Designing a nanobody against a DUF2505 domain-containing protein from Micrococcales

Target sequence: MHLTVEQTYPASVDDVAAMLADESFVRWRAERSTTAGTVEQADVDHAPDGAFTVVVRRTLPTDQIPAQVRPFVGERLEVRQAEAWEAPDGGAGRRVGTVALEITGTPVRLTGTVALEPTADGTLQVYRGEVKAAVPLFASFVEEAAAATVRTTLAAEEQAGRDWLAGTR

Starting nanobody, numbered sequentially along the chain: QVQLVESGGGLVRTGGSLRLSCAASGSTFTILEWKWYRQAPGLQREWIATIDFLGNTAYASSVEGRFTGSRENEETVYLYLNNLEPEDTAVYYCEVRVAGSEESYWGQGTQVTVSS

Modelled complex:
């Protein structure tokens, strides 16, 4: 299942990238957007060339998961999100990266690309991804469920980023 | 088929609070996403909140901090409206996305009126 999500920020590409690479921001955003679970990990690693990686792990309760998928995820749902942002390419005014998301112990994966594009009013962040679930008979349902959660999480992350940039924490 | 009923609207003074509910019923369905919208007369419908099947939430900046969505169960969500202002006057709609359907389902709306 394919999905595209757009996010807008009232700041330059460089400022948005600096925010996304800030471990304090990554942890704060993860905790703010995790309402019923726990943030187990929120780490950022920087390379000398300006590339950076982000890892967030969350544990979510499964008591709200639809009965049709609950047997496949156990009692707690552990989600690992990884981002790998390339170094600035000098003069293009954009940043690019990849995103992968896994549900631990399941054949559910989300993979995609992310980019920061300059706009007249700031930055457009575009996520383009694909959800794959290698489960018999239920792949489409599981993919739709995962995509719905990803869309909601990215919408909350957009608002968190806007608040951080405005200094309202 | 999914049938949605919004309720909890009414007339309140500025600074007042309301709790809206969206209750789904019908045959077998799994709701993946609830969205709240509002529409004032003569204006376009405005997205204000999303609640997913895990209970995660997202809000439009116009309502963040004042409105809170929560998932009661697989069929019912609430939207708590606090510190209401006259510009919050609108018909509030619930939209759901159901697994296996490309169509969205909408309720008929509930009127919220905030007086000065």
């Amino acid at each position: 299942m394919h999905l595209t999500v757009e996010q807008t920020y009232p700041a330059s590409v460089d400022d948005v990238a600096a925010m996304l690479a800030d471990e304090s921001f990554v942890r704060w955003r993860a905790e703010r957007s995790t309402t019923a679970g726990t943030v187990e990990q929120a780490d950022v690693d920087h390379a000398p060339d300006g590339a950076f990686t982000v890892v967030v792990r969350r544990t979510l309760p499964t008591d709200q998961i639809p009965a049709q998928v609950r047997p496949f995820v156990g009692e707690r749902l552990e989600v690992r999100q990884a981002e790998a942002w390339e170094a600035p390419d000098g003069g293009a005014g954009r940043r690019v990266g990849t995103v992968a998301l896994e549900i631990t112990g399941t054949p559910v994966r989300l993979t995609g690309t992310v980019a920061l594009e300059p706009t007249a009013d700031g930055t457009l962040q575009v996520y383009r991804g694909e959800v794959k679930a290698a489960v018999p008979l239920f792949a489409s349902f599981v993919e739709e469920a995962a995509a719905a959660t990803v869309r909601t999480t990215l919408a909350a992350e957009e608002q968190a980023g806007r608040d951080w940039l405005a200094g309202t924490r | 088929q999914v049938q949605l009923v919004e309720s909890g609207g009414g007339l309140v003074r500025t600074g007042g609070s309301l709790r809206l509910s969206c209750a789904a019923s019908g045959s077998t369905f799994t709701i993946l996403e609830w969205k709240w919208y509002r529409q004032a007369p003569g204006l376009q419908r405005e997205w204000i909140a999303t609640i997913d099947f895990l209970g995660n939430t997202a809000y439009a900046s116009s309502v963040e901090g004042r409105f809170t969505g929560s998932r009661e169960n697989e069929e019912t969500v609430y939207l708590y409206l606090n510190n209401l202002e006259p510009e919050d006057t609108a018909v509030y709609y619930c939209e759901v996305r159901v697994a296996g359907s490309e169509e969205s389902y909408w309720g008929q709306g509930t009127q919220v009126t905030v007086s000065s």

All structures and outcomes here are computed: a prediction, rather than an assay, decides each comparison.

Round 1. Problem: Gly55, in the binder's CDR2, only grazes target Thr35. How does G55P compare with the starting design, our first reference? Solution: It outperforms in silico and becomes the reference. Pro55 rests against target Gln64 and makes a backbone hydrogen bond to Thr35. Binder Asp52 gains packing and a hydrogen bond with target Thr149, while binder Arg71 loses its hydrogen bond to Gln64. Proline may hold the loop in a shape that suits the target.

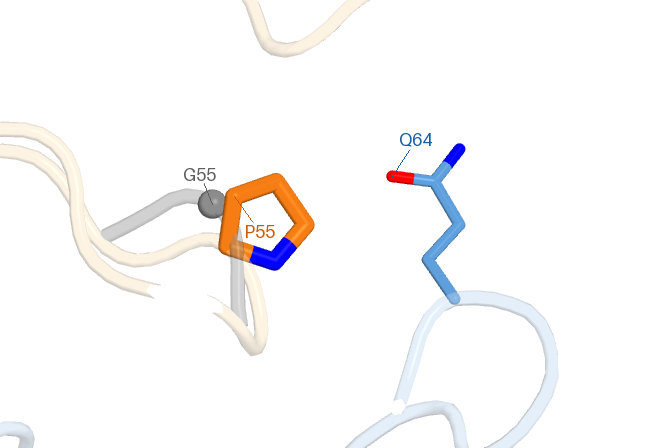
G55P beside target Gln64, with the old side chain in gray, the new one in orange and target residues in blue. Dashes in these pictures mark polar contacts in a single prediction; the text counts only contacts that most of the models share.

Round 2. Problem: Binder Leu32, in CDR1, packs against Glu144 and Ala145 on a target helix. What does L32D do? Solution: It is expected to hurt badly, and the reference stays. No reliable complex is predicted. Aspartate removes nonpolar surface and probably puts a negative charge uncomfortably near Glu144.

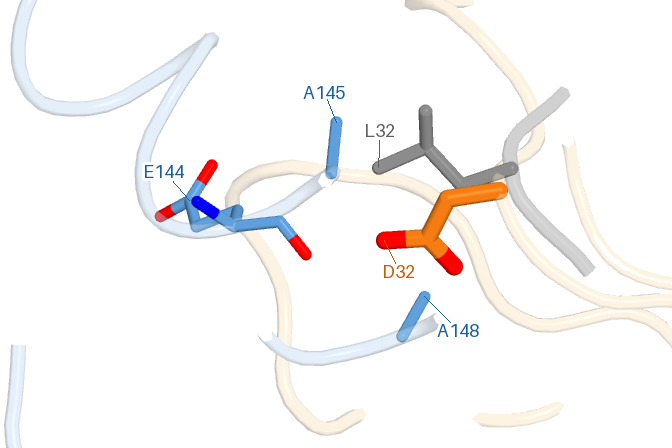
L32D with target Glu144, Ala145 and Ala148.

Round 3. Problem: How does L32F fare at that same contact with target Glu144 and Ala145? Solution: It underperforms by a wide margin in silico, so Leu32 remains. The model cannot place this variant with confidence. Phenylalanine is nonpolar too, which suggests that size and shape also matter: its rigid ring may not fit against the helix.

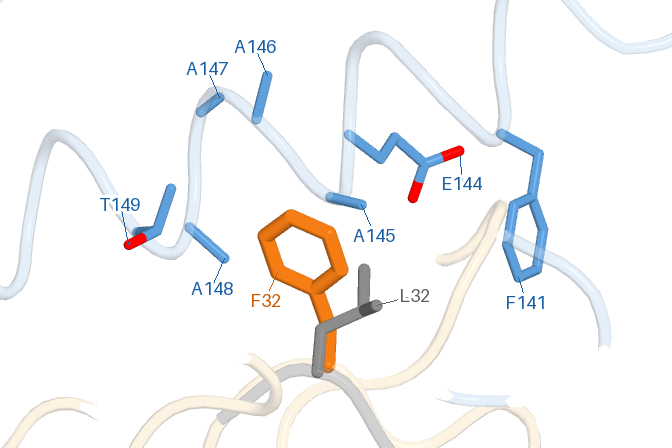
L32F overlaid on the reference pose, near target Phe141, Glu144, Ala145 and Ala148.

Round 4. Problem: In CDR2, binder Leu54 lies against target Ile65 and Thr149. What follows from L54V? Solution: A large predicted setback rules it out. The binding arrangement becomes uncertain. Valine is one carbon shorter and branches next to the backbone, so it may fail to reach both partners.

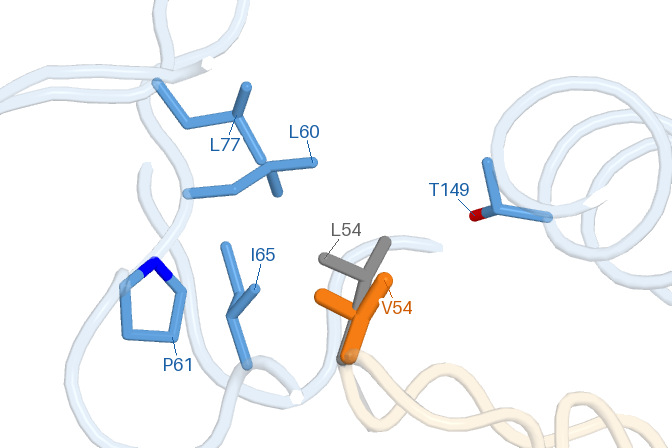
L54V overlaid on the reference pose, near target Ile65, Leu77 and Thr149.

Round 5. Problem: Binder Phe53, also in CDR2, touches target Ile65, Pro66 and Ala145. What is the effect of F53L? Solution: The mutation is expected to hurt and is not kept. Leu53 retains Pro66 and Ala145 but trades Ile65 for Thr149, and binder Asp52 loses its hydrogen bond to Thr149. The broad ring probably fills the space between target loop and helix better, helping to position its neighbour.

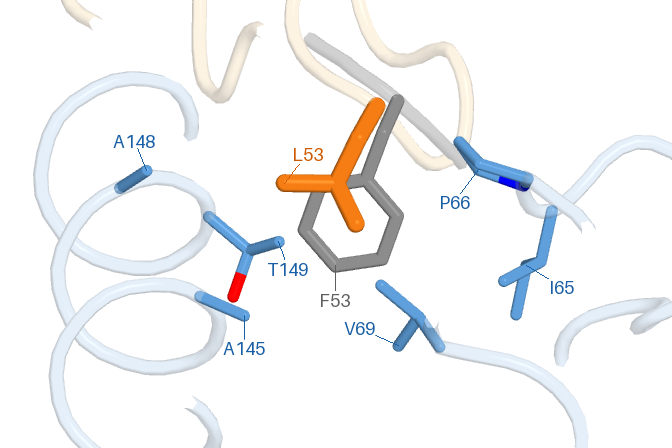
F53L among target Ile65, Pro66, Ala145 and Thr149.

Round 6. Problem: The binder's CDR2 residue Asp52 hydrogen bonds to target Thr149 and packs against both Thr149 and Thr152. How does D52F compare? Solution: It underperforms severely in silico, leaving the reference unchanged. No dependable pose emerges. A phenyl ring cannot replace the hydrogen bond to a threonine hydroxyl, and it may crowd the helix.

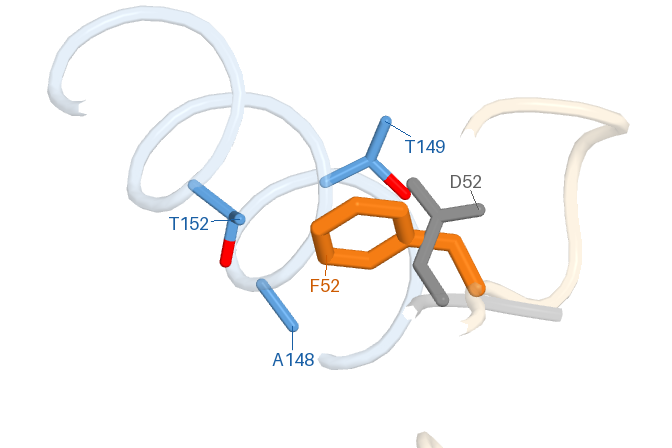
D52F facing target Ala148, Thr149 and Thr152.

Round 7. Problem: Leucine is nearer to aspartate in size. What does D52L do beside target Thr149 and Thr152? Solution: This mutation is also expected to hurt greatly, and Asp52 stays. Again the complex cannot be modelled reliably. Since leucine branches much as aspartate does, lost polarity is a likelier explanation than bulk alone.

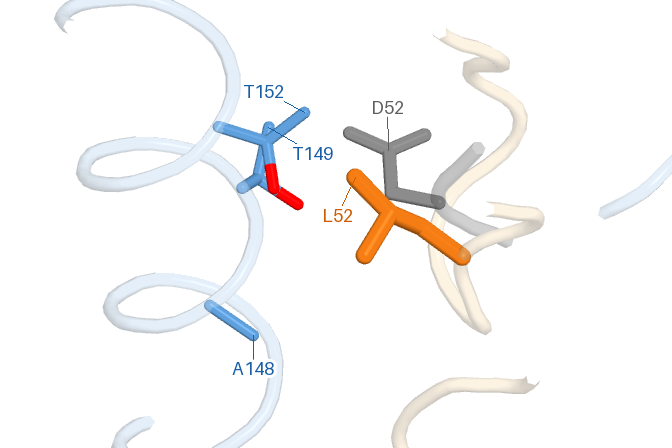
D52L facing target Ala148, Thr149 and Thr152.

Round 8. Problem: What if F53M replaces the binder ring that meets target Ile65, Pro66 and Ala145? Solution: The variant heavily underperforms the reference in silico and is dropped. Met53 touches Pro66 and Ala145 but not Ile65, and the bond from binder Asp52 to target Thr149 disappears. A flexible, slender chain seems a poor substitute for a flat ring here.

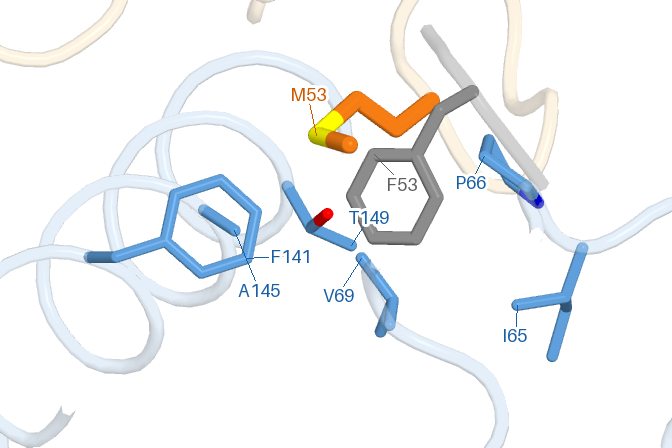
F53M among target Ile65, Pro66, Ala145 and Thr149.

Round 9. Problem: Starting again from binder Phe53 and its contacts with target Ile65, Pro66 and Ala145, how does F53V do? Solution: It is expected to hurt a great deal, so phenylalanine remains. The prediction offers no trustworthy placement. Valine is probably too short to bridge the target's loop and helix.

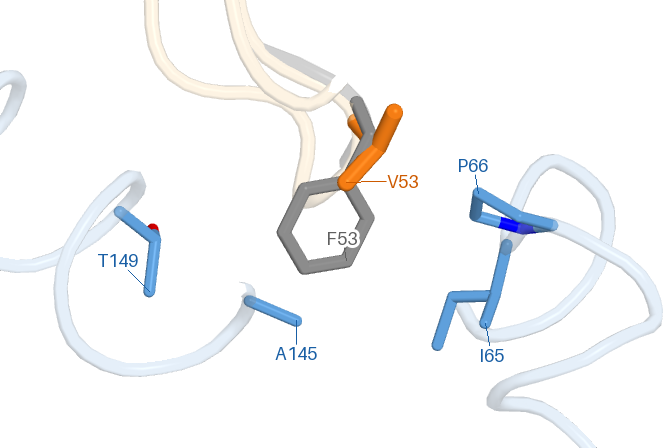
F53V overlaid on the reference pose, near target Ile65, Pro66, Ala145 and Thr149.

Round 10. Problem: Binder Pro55 rests on target Gln64, with a backbone hydrogen bond to Thr35. What does P55D change? Solution: In silico it falls far behind the reference and is discarded. Its position on the target is unresolved. Aspartate gives up proline's backbone restraint and substitutes a charge for a nonpolar contact; either could contribute.

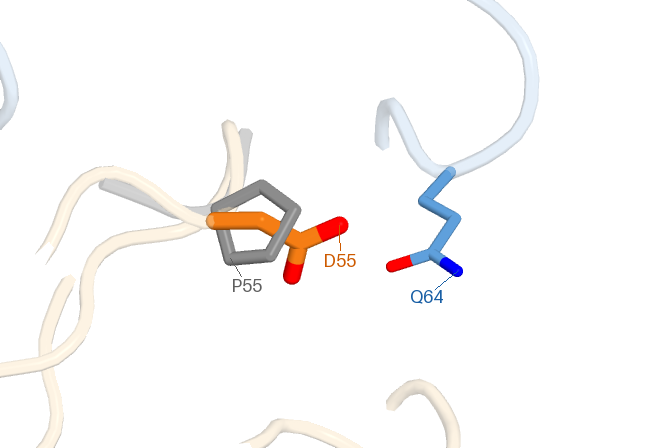
P55D overlaid on the reference pose, beside target Gln64.

Round 11. Problem: In CDR3, binder Ala99 sits against target Phe141. How does A99R fare? Solution: It is expected to hurt substantially, and Ala99 is retained. No convincing complex is found. Although target Glu144 is nearby, a long, charged arginine may simply not fit where a methyl group meets the ring.

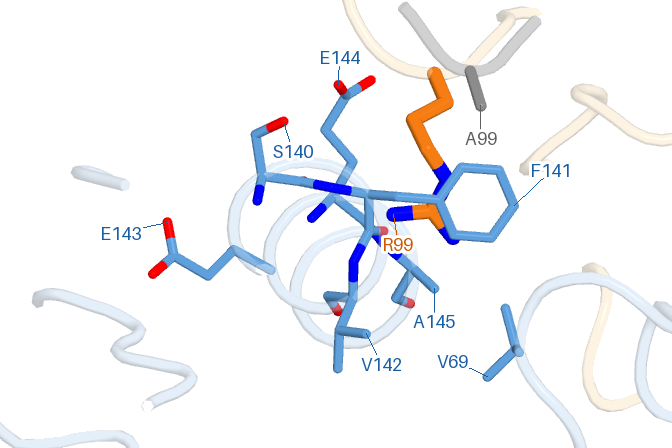
A99R overlaid on the reference pose, near target Phe141, Glu143 and Glu144.

Round 12. Problem: Binder Glu33, in CDR1, makes only faint contact with target Ala148, Arg151 and Thr152. What comes of E33I? Solution: The reference stands, as the variant underperforms sharply in silico. The model settles on no reliable pose. Such light contacts do not explain the size of the drop, though glutamate may offer a useful countercharge to Arg151.

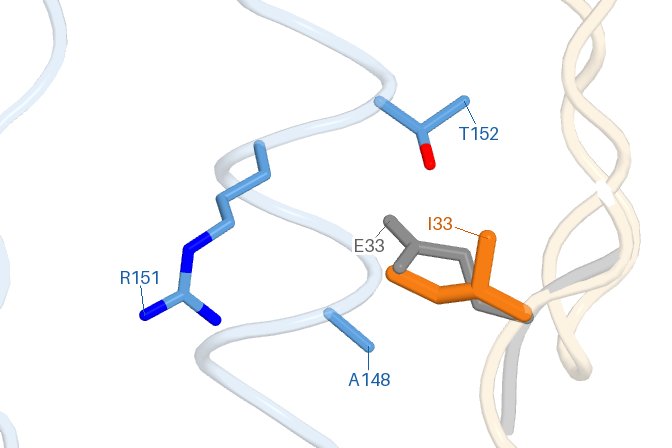
E33I overlaid on the reference pose, near target Ala148, Arg151 and Thr152.

Round 13. Problem: What happens when L54N alters the binder residue lying against target Ile65 and Thr149? Solution: It is expected to hurt severely and is set aside. The docking is again uncertain. A polar amide probably suits Ile65 poorly; together with the valine result, this suggests a need for both reach and nonpolar character.

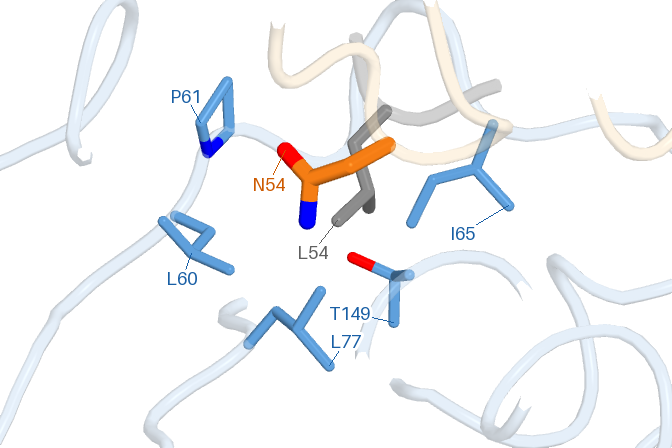
L54N overlaid on the reference pose, near target Ile65, Leu77 and Thr149.

Round 14. Problem: Binder Gly100, in CDR3, makes a backbone hydrogen bond to target Glu144. What is the effect of G100D? Solution: It is expected to help, and joins G55P in the reference. Asp100 keeps the backbone bond, and binder Phe53 gains contact with target Val69. The new carboxylate lies near the like charge of Glu144, so the local contacts do not explain the gain. Replacing flexible glycine may steady the loop.

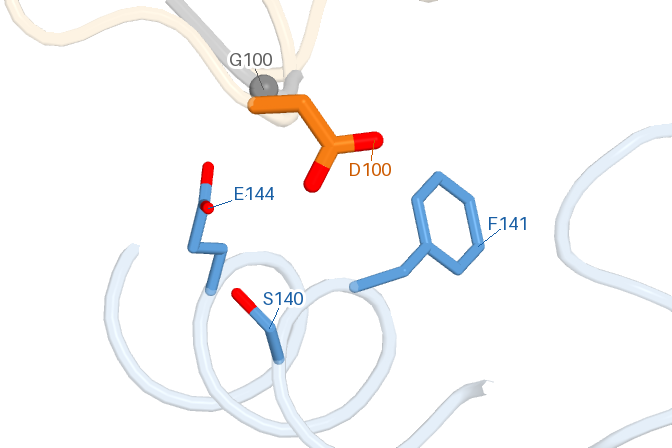
G100D with target Ser140, Phe141 and Glu144.

Round 15. Problem: Binder Phe29, in CDR1, just brushes target Gln68. How does F29S compare? Solution: It outperforms the reference in silico and is carried forward with G55P and G100D. Ser29 has no lasting contact with the target. Binder Thr30 leaves Gln68, and binder Glu64 is no longer close to the like charge of target Asp163. A small shift in pose may relieve that repulsion, but the cause is unclear.

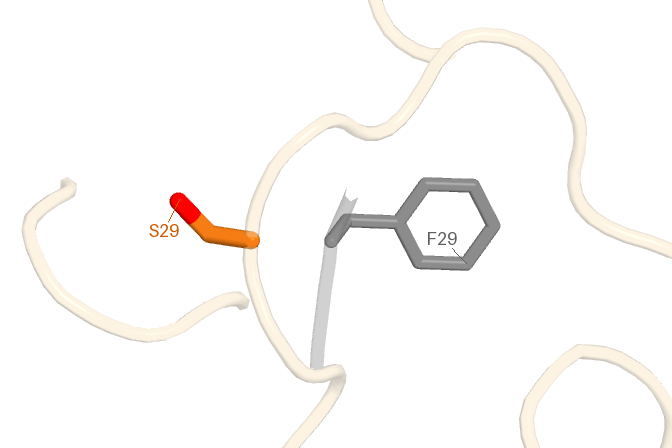
F29S, with no target residue near enough to be drawn.

Round 16. Problem: In the updated reference, binder Phe53 touches target Pro66, Val69 and Ala145. What does F53L do in this setting? Solution: It underperforms in silico, this time greatly, and is not adopted. Leu53 keeps all three partners, yet binder Asp52 loses its hydrogen bond to target Thr149 and binder Glu33 loses contact with target Ala148. The ring appears to support the surrounding interface as well as making its own contacts.

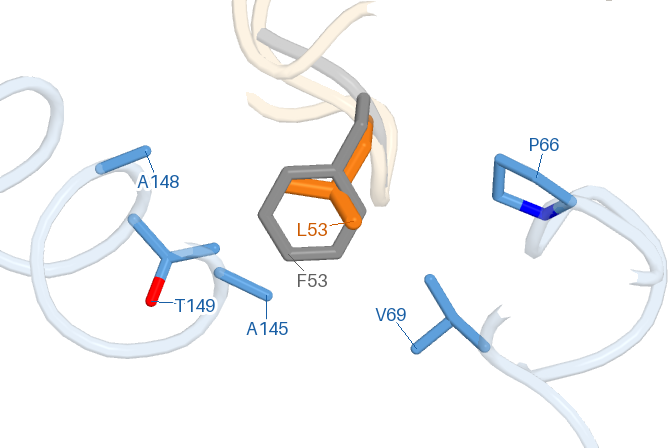
F53L among target Pro66, Val69, Ala145 and Thr149.

Round 17. Problem: Binder Asp52 now packs against and hydrogen bonds to both target Thr149 and Thr152. How does D52N fare? Solution: It is expected to hurt markedly, so aspartate stays. Asn52 holds only Thr152, and binder Asn56 loses its packing on target Thr152 and its hydrogen bond to Thr153. Binder Phe53 gains target Ala148, while binder Glu64 again approaches target Asp163. Polarity alone seems insufficient: a carboxylate offers two accepting oxygens, whereas an amide offers one.

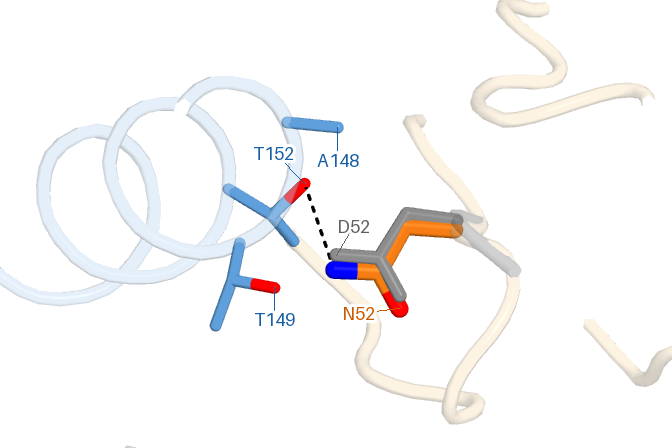
D52N facing target Ala148, Thr149 and Thr152.

Round 18. Problem: Binder Pro55 still rests against target Gln64. What follows from P55A? Solution: Alanine underperforms in silico, and proline is kept. Ala55 also touches Gln64, and binder Asn56 gains packing on target Thr149. With no contact lost, the likelier cost is added loop flexibility, consistent with proline also beating glycine and aspartate.

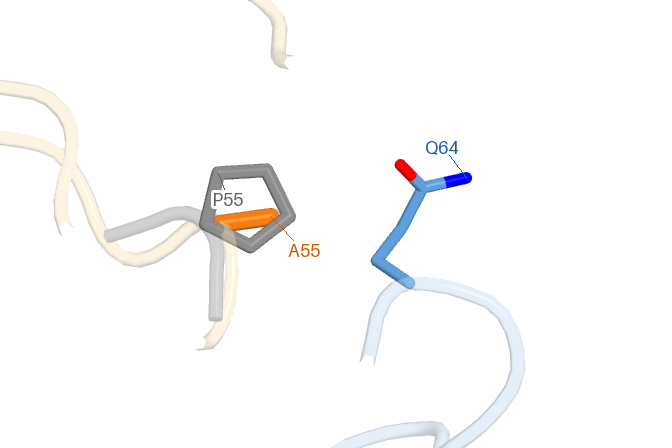
P55A beside target Gln64.

The best design overall is F29S+G55P+G100D. It far outperforms the start in silico, and its interface is predicted with confidence.

Final sequence: QVQLVESGGGLVRTGGSLRLSCAASGSTSTILEWKWYRQAPGLQREWIATIDFLPNTAYASSVEGRFTGSRENEETVYLYLNNLEPEDTAVYYCEVRVADSEESYWGQGTQVTVSS

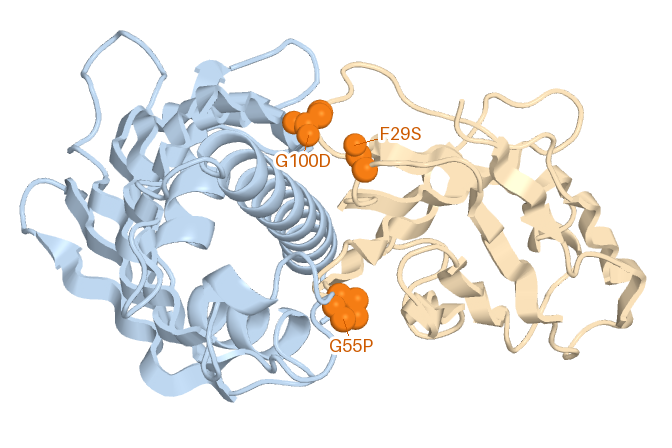
The whole final complex, with the target in pale blue, the binder in pale orange and the side chains that differ from the start as orange spheres.

What does this target want from a binder? The predictions favor an interface centred on CDR2, spanning the target's helical face from Phe141 to Gln159 and its loop from Gln64 to Val69. Binder position 52 needs aspartate to bond with target Thr149 and Thr152, alongside binder Asn56, which bonds with Thr149 and Thr153. Position 53 favors phenylalanine's ring against target Pro66, Val69 and Ala145. Position 54 favors leucine against Ile65 and Thr149, and position 55 a rigid proline beside Gln64.

Around this core, the predictions favor binder Leu32 against target Glu144 and Ala145, Glu33 near target Ala148 and Arg151, and a small Ala99 against target Phe141. Binder positions 29 and 100 do better with serine and aspartate, for less certain reasons. The binder's framework adds modelled contacts that no mutation tests: Trp47 and Ser61 meet target Gln159, while Arg71 and Glu74 meet the target loop.

The predictions argue against removing the carboxylates at binder positions 33 and 52, swapping the ring at 53 for a nonaromatic chain, shortening 54 or making it polar, and loosening 55. They also disfavor aspartate or phenylalanine at 32 and arginine at 99.